# Reading a minibinder interface on aspartate kinase

A methionine on one β-strand of this aspartate kinase did double duty in the binding site: its backbone paired with a strand of a 93-residue minibinder, while its side chain lay against one of the binder's helices. All structures and binding outcomes here came from prediction, and none was measured.

Target, possibly a single domain of the enzyme: MKLDITENVSGVSFNNVPLDRTIMEDTLKIVAEAGINVDMISMTAPTSEIFSFGFTVNDDDIPKLLGVVKVLRDKECVAPMINSGNRKIVIKTDEMKKSVGYAARVFEILNRLNAMILMITTGEDEISVLIRNADADAVCATFEKELK

Starting binder: SSEFLDFLDENDIVIPVSLMANMPTAELADVMKEFGEFWREKEGTPEEVAKEFQELVKELKEKYKDKIKSFSVAVGKDPELAEELFELFYGLN

Folding the sequences together gives this model.
């Protein structure tokens, strides 16, 4: 098992967004036009015609992102929450293909450590999590100790 | 794929759609547009919608396989529980 750590990551989240408008699509177009690179993105399945979505940006792009936020407030009447002070942790392992419940063990570790999961993705041989800096050292140490 | 989804179903866990991609943001916007359009046009039972959503995910993973590093899909039987778990696991209150 290998851990890849990316520091200086901010999460940008939009909660309770109406489904019947193209707010997510419009936001991403404006973000792209500002030259901001998005690494991770997430959306919820809608409930009661609302949903939430979020994405990551490198902290170096925060000045550009603040300009995007002003455009979004003016055009769409929405504002995100921006959470700085995070790390992206990527777990790379062949054991996911071989082991039942590998992702469930990752979730169990994060819950046991009371680590706030800002975003999580799973792939064929990797799991990526966005974690607050305050939690990241304990999370990484426990992943190294308990995961194959 | 089914073992992870079976675990989520057995425990009534719903994981939001999340992806990590190495592609220009404009192209990622096109991917997310597919998800937005799907949810706006969806019809059927939660189980039928979940199956159709998983098929969309499979198609997008094939189309973008060299540009998407990871991709998660979780669907459950209880949307209210899904919202609670999303807030718990992703911190996007």

That methionine was target M43. Binder strand 1 paired with target D39, I41 and M43, helix 2 covered the adjacent hydrophobic surface, strand 2 met target T121 and T122, and helix 1 lay near target F107. Each mutant was made from, and compared with, the best design so far, called the baseline.

## The paired strand and the helix beside it

M20R replaced a strand 1 methionine that rested against target D39, M40, K88, V90 and S128. Versus the baseline, this mutant was predicted to be the stronger binder, and it was carried forward. The arginine formed a salt bridge with target E126 and a hydrogen bond with S128, which probably outweighed the nearby positive charges of target K88 and K92.

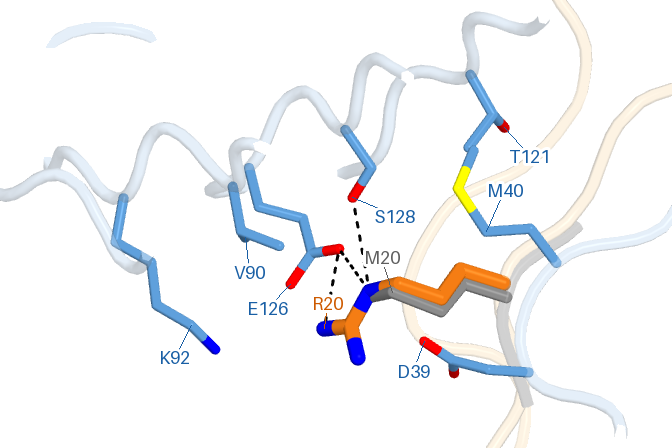
M20R, with the old side chain gray, the new one orange, and target residues including D39, K92, E126 and S128 blue. In every panel, a dashed line is a polar contact in that particular model; only those that persist from model to model count as bonds in the text.

L19E, A26L and S70A came together. Binder L19 had paired with target I41 and leaned on it, A26 in helix 2 had grazed target A32, and S70 in strand 2 had hydrogen-bonded to target E126. The combination seemed to hurt predicted binding badly and was dropped. No reliable bound arrangement emerged. A charge beside hydrophobic I41 was a plausible cause, but no substitution was isolated.

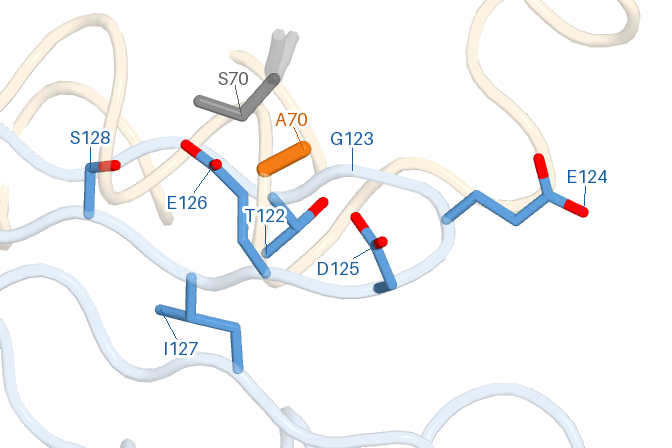
S70A laid onto the earlier design's pose, beside target T122 through S128.

G36M added a side chain in helix 2, where glycine had only skimmed target L19, M24, E25 and M43. Given this substitution, the binder was expected to bind worse, so the baseline stayed. The methionine contacted those residues and target F51, but binder W39 lost its contact with target M43. In this background, filling the space may have disturbed neighboring packing.

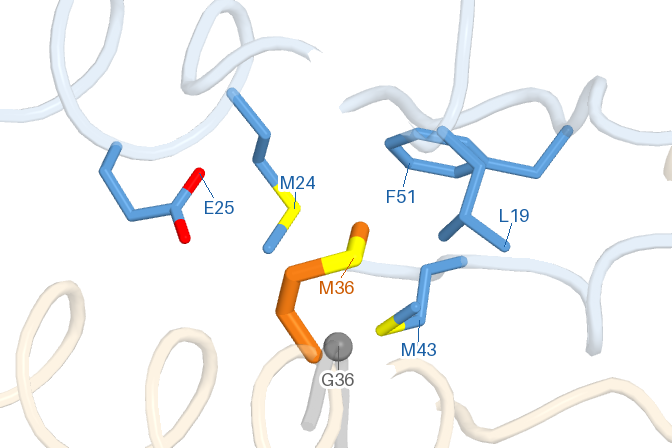
G36M among target L19, M24, E25, M43 and F51.

T25M changed a helix 2 threonine that touched target A32 and V38 and hydrogen-bonded to the backbone of I36 and V38. The target was predicted to find this mutant a looser partner, and it was discarded. Methionine additionally reached target L28 and V31 but lost the hydrogen bonds, suggesting that a small polar anchor was worth more here than extra hydrophobic contact.

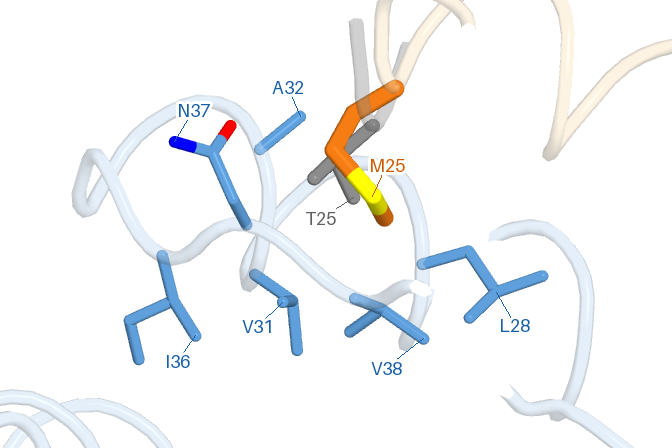
T25M with target L28, V31, A32, I36 and V38.

L19M altered the strand 1 leucine that paired with and lay against target I41. Against the baseline, it was computed to be the stronger binder and was kept. Its own contacts were unchanged, while binder F35 gained contact with target M43. The flexible, unbranched methionine may have let its neighbors settle more comfortably.

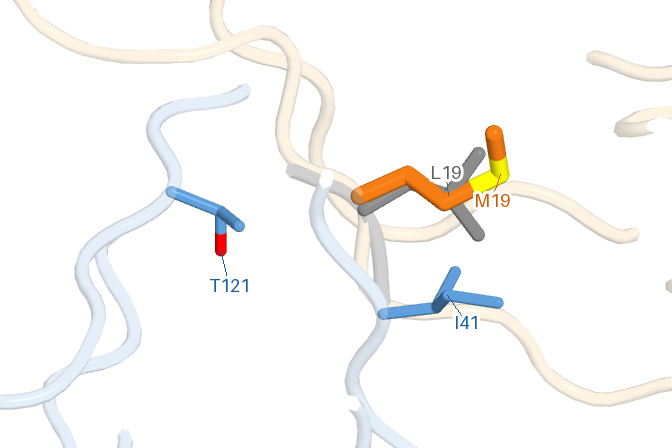
L19M with target I41 and T121.

V17I, G36M and K42V were combined next. Binder V17 had made backbone hydrogen bonds to target S42 and M43, G36 had skimmed target L19, M24 and E25, and loop residue K42 had brushed target E49. The set appeared to hurt modelled binding and was not retained.

The binder shifted, with I17 keeping the hydrogen bonds, M36 meeting target L19, M24 and F51, and V42 making no lasting contact. Binder D9 gained a hydrogen bond to target S48, but F35 left target M43 and W39 left target L19. Those helix 2 losses may have been the cost.

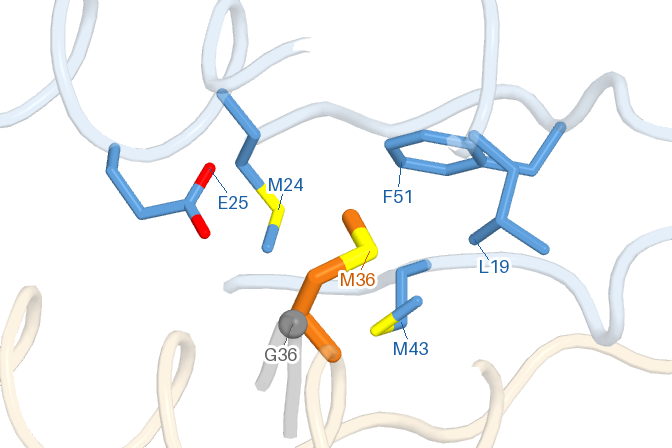
G36M shown with target L19, M24, E25, M43 and F51.

## Helix contacts and the two binder strands

A26D, A29F and S70D replaced small residues. Binder A26 had grazed target A32, A29 had sat against target L28, and S70 had hydrogen-bonded to target T121 and E126. With these substitutions, the binder was expected to bind far worse, and the baseline stood. The complex could not be placed reliably. Crowding by phenylalanine or repulsion from the new acids could have contributed.

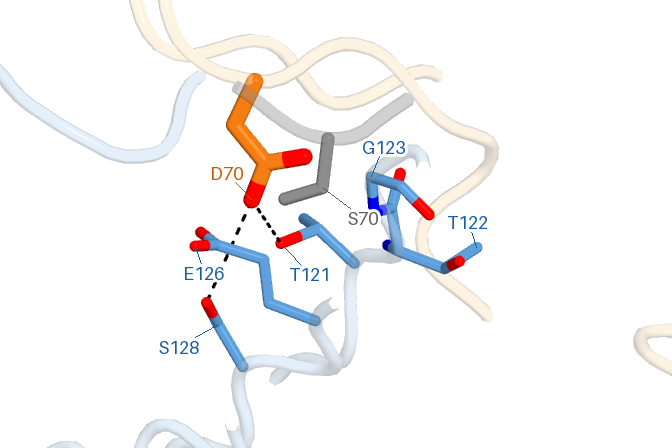
S70D laid onto the earlier design's pose, near target T121, T122, E126 and S128.

F7I, T25Y and F89M involved helices 1, 2 and 4. Binder F7 had touched target A104 and F107, T25 had held the backbone of target I36 and V38, and F89 had touched target I117 and L118. The prediction was a far looser partner, which was set aside. No dependable pose was available to inspect. Losing the threonine anchor would fit the T25M result, although the lost aromatic rings could also have mattered.

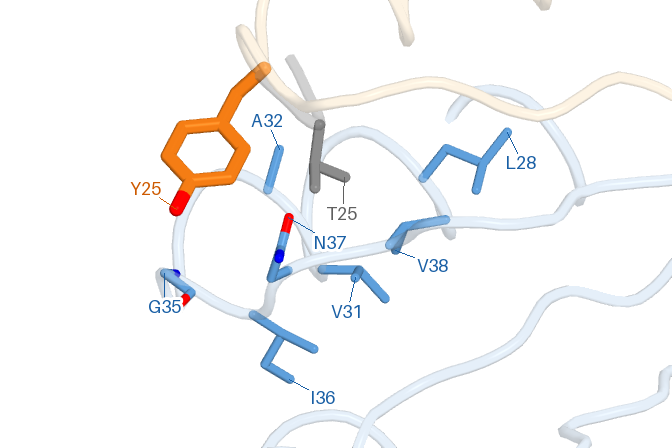
T25Y laid onto the earlier design's pose, near target V31, A32, I36 and V38.

P16I, V17I and A21V all fell in strand 1, where P16 had rested on target T44, V17 had bonded to target S42 and M43, and A21 had paired with target D39. This mutant was predicted to bind more strongly than the baseline and replaced it.

The pose moved. Binder I16 only brushed target S42 through T44, I17 kept its pairing with target M43 and added side-chain contact while losing the S42 bond, and V21 stayed paired. Binder I15 reached target A45 and S18 reached T121, while S70 lost packing against target T121 and T122. β-branched residues favor extended strands, which may have helped, but the credit belonged to the set.

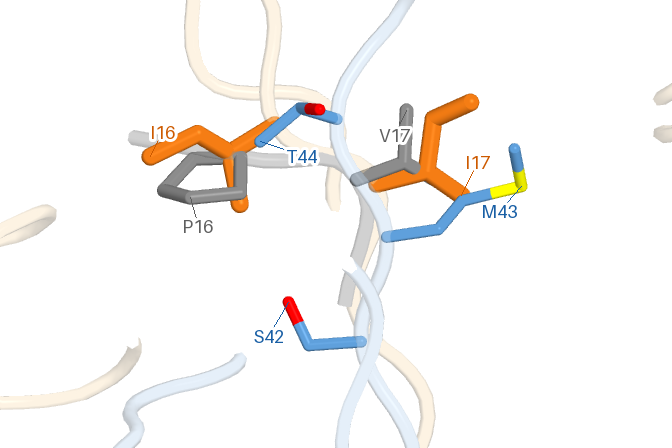
V17I and P16I alongside target S42, M43 and T44.

R20E, A26G and K69F followed. Binder R20 had formed the salt bridge to target E126, A26 had grazed target A32, and K69 in strand 2 had just reached E126. Together they seemed to hurt predicted binding and were dropped.

The glutamate bridged to target K88 and kept the S128 hydrogen bond, but sat near acidic D39 and E126. Binder S70 lost hold of target E126 while regaining contact with T121 and T122, and binder G26 and F69 made only glancing contacts. A preference for positive charge at position 20 would fit both this mutant and M20R.

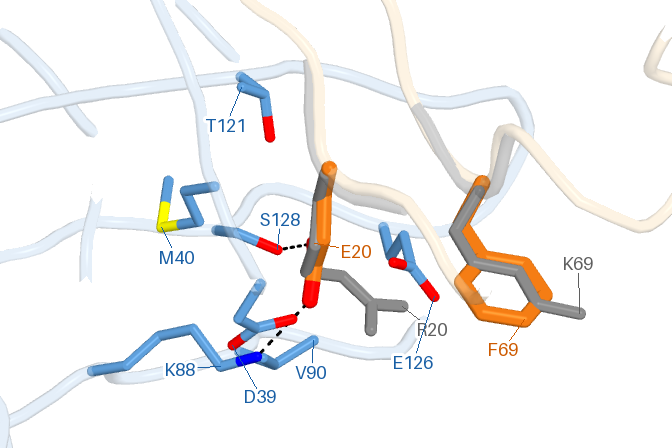
R20E and K69F with target D39, K88, E126 and S128.

## Around the hydrophobic patch

D6K, G36M and F71L were made together. Binder D6 in helix 1 had no persistent target contact, G36 had skimmed target L19, M24 and E25, and F71 in strand 2 had brushed target T122. Given this set, the binder was expected to bind better, and it became the baseline.

Binder M36 nestled against target M24, E25, M43 and F51, L71 made a backbone hydrogen bond with target T122, and L8 reached target T47. K6 stayed off the interface. Since G36M alone had been unfavorable earlier, either its value depended on the surrounding sequence or its companions supplied the gain.

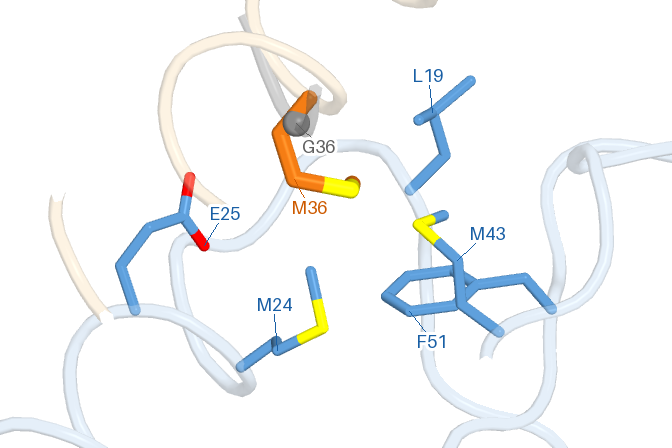
G36M beside target L19, M24, E25, M43 and F51.

F35I, F53L and L92I exchanged hydrophobic residues. Binder F35 in helix 2 had only lightly touched target M43, while F53 in helix 3 and L92 in helix 4 had no regular target contact. The target was predicted to find this an essentially unchanged partner, so the baseline remained. I35 still grazed target M43, which gained contact with binder W39 and lost it with I17, perhaps an even trade.

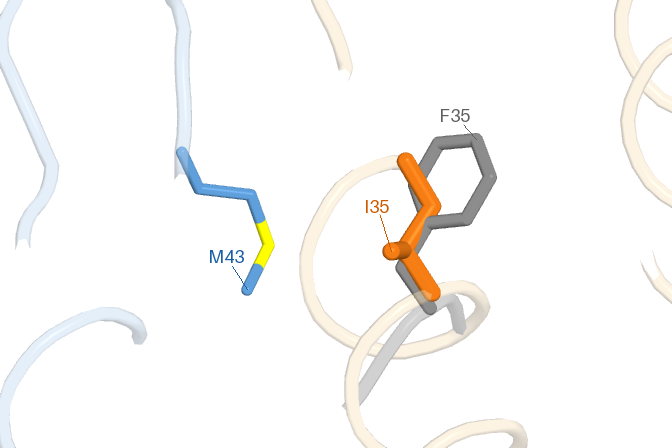
F35I next to target M43.

F35Y added a hydroxyl to that same ring at the edge of target M43. Versus the baseline, it was computed to be the weaker binder and was not kept. Tyrosine pressed more closely on M43, but binder I17 and M36 both lost their packing there. That probably cost more than was recovered by I17 bonding to target S42 and binder T25 touching target V38.

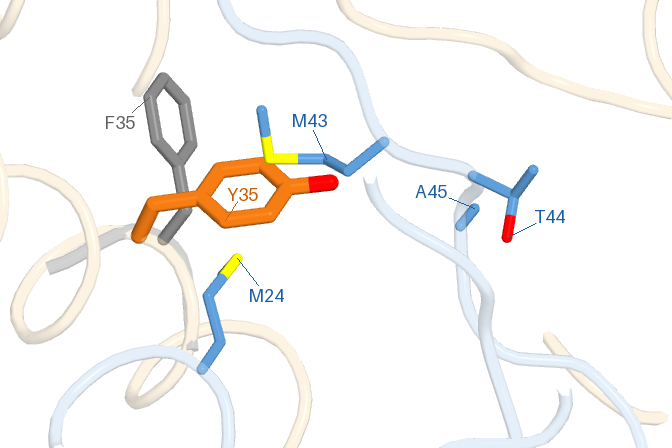
F35Y with target M24, M43, T44 and A45.

## The outer helices and strand 2

V57K, A74N and F89L changed positions in helix 3, strand 2 and helix 4, none in sustained contact with the target. They seemed not to matter for predicted binding and were left behind. Only N74 reached the target, brushing F107 and I120, apparently too lightly to count.

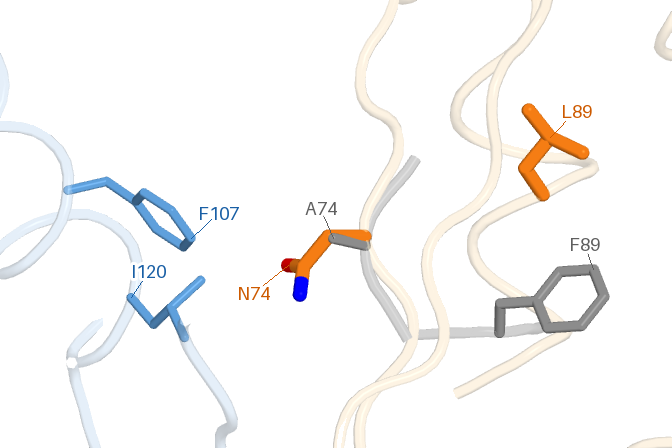
F89L and A74N with target F107 and I120, the old binder laid onto the new pose.

Y90K replaced a helix 4 tyrosine that had no stable target contact. With lysine there, the binder was expected to bind much as before, and the baseline stayed. The lysine found no partner on the target either, which probably explained the result.

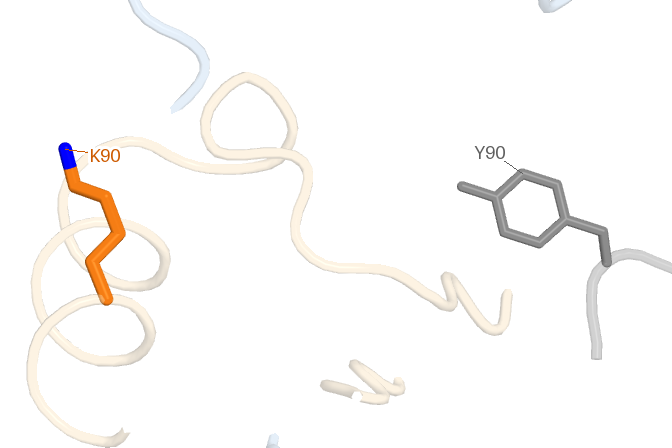
Y90K with the old binder laid onto the new pose and no target residue near enough to draw.

E83K reversed a charge on helix 4, also away from the interface. The modelled mutant was about as tight a partner as the baseline and was not adopted. K83 remained out of contact, and a new touch between binder V21 and target D39 brought no evident benefit.

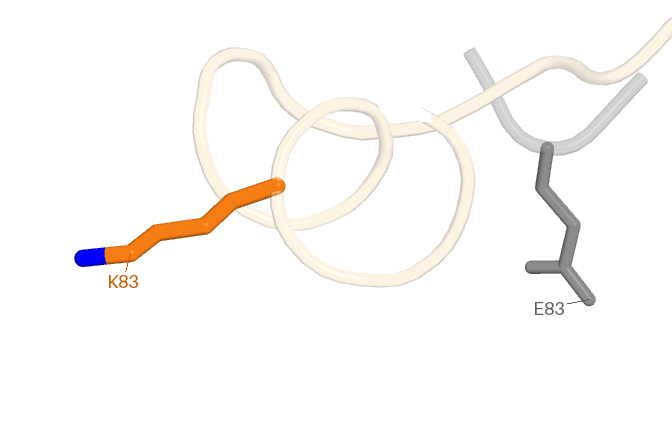
E83K with the old binder laid onto the new pose and no target residue within drawing range.

S18N, A26G and S70D were combined. Binder S18 in strand 1 had hydrogen-bonded to the backbone of target I120, A26 had grazed target A32, and S70 had hydrogen-bonded to target T121 and E126. The set appeared to hurt predicted binding and was dropped.

N18 bonded to target S42 instead, and G26 still grazed A32. D70 bonded to target T121, G123 and S128 but put its charge beside E126, and binder R20 lost contact with target V90. Repulsion, or a helix loosened by glycine, may have outweighed the new bonds.

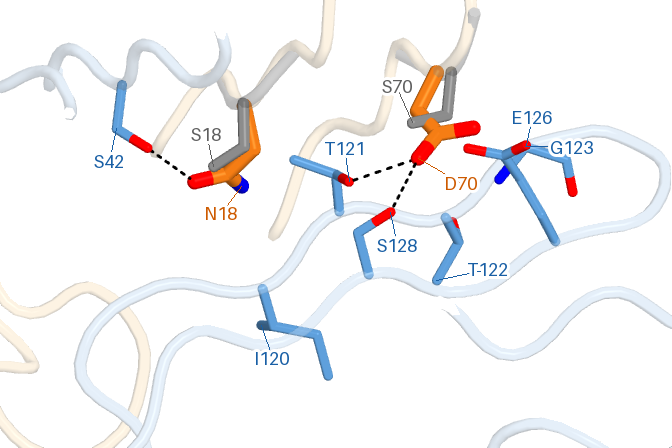
S70D and S18N with target S42, I120, T121, E126 and S128.

## What this target wanted from a binder

The best design carried D6K, P16I, V17I, L19M, M20R, A21V, G36M and F71L. It was predicted to bind far better than the start, with a confidently modelled interface.

Its sequence: SSEFLKFLDENDIVIIISMRVNMPTAELADVMKEFMEFWREKEGTPEEVAKEFQELVKELKEKYKDKIKSLSVAVGKDPELAEELFELFYGLN

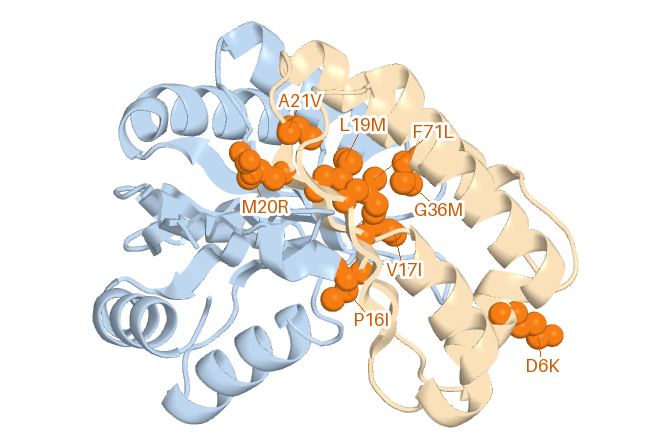
The whole final complex, with the target pale blue, the binder pale orange and side chains that differ from the start as orange spheres.

The predictions favored a largely hydrophobic strand, with binder I15, I17, M19 and V21 pairing along target A45, M43, I41 and D39. Beside it, binder L28, A29, M32, M36 and W39 covered the hydrophobic surface around target M43, although methionine at 36 was favored in only one combination.

Around that core, the favored side chains were polar: arginine at 20 and serine at 70 for target E126, serine at 18 and threonine at 25 for exposed target backbone, and the never-varied R40 for target E25. Binder L71 and S72 held the backbone of target T122.

The predictions argued against a bulky replacement for binder T25 and against tyrosine at 35. They also disfavored acids at 19, 20 and 70, though these appeared only in combinations. Mutants confined to positions away from the interface left predicted binding about the same.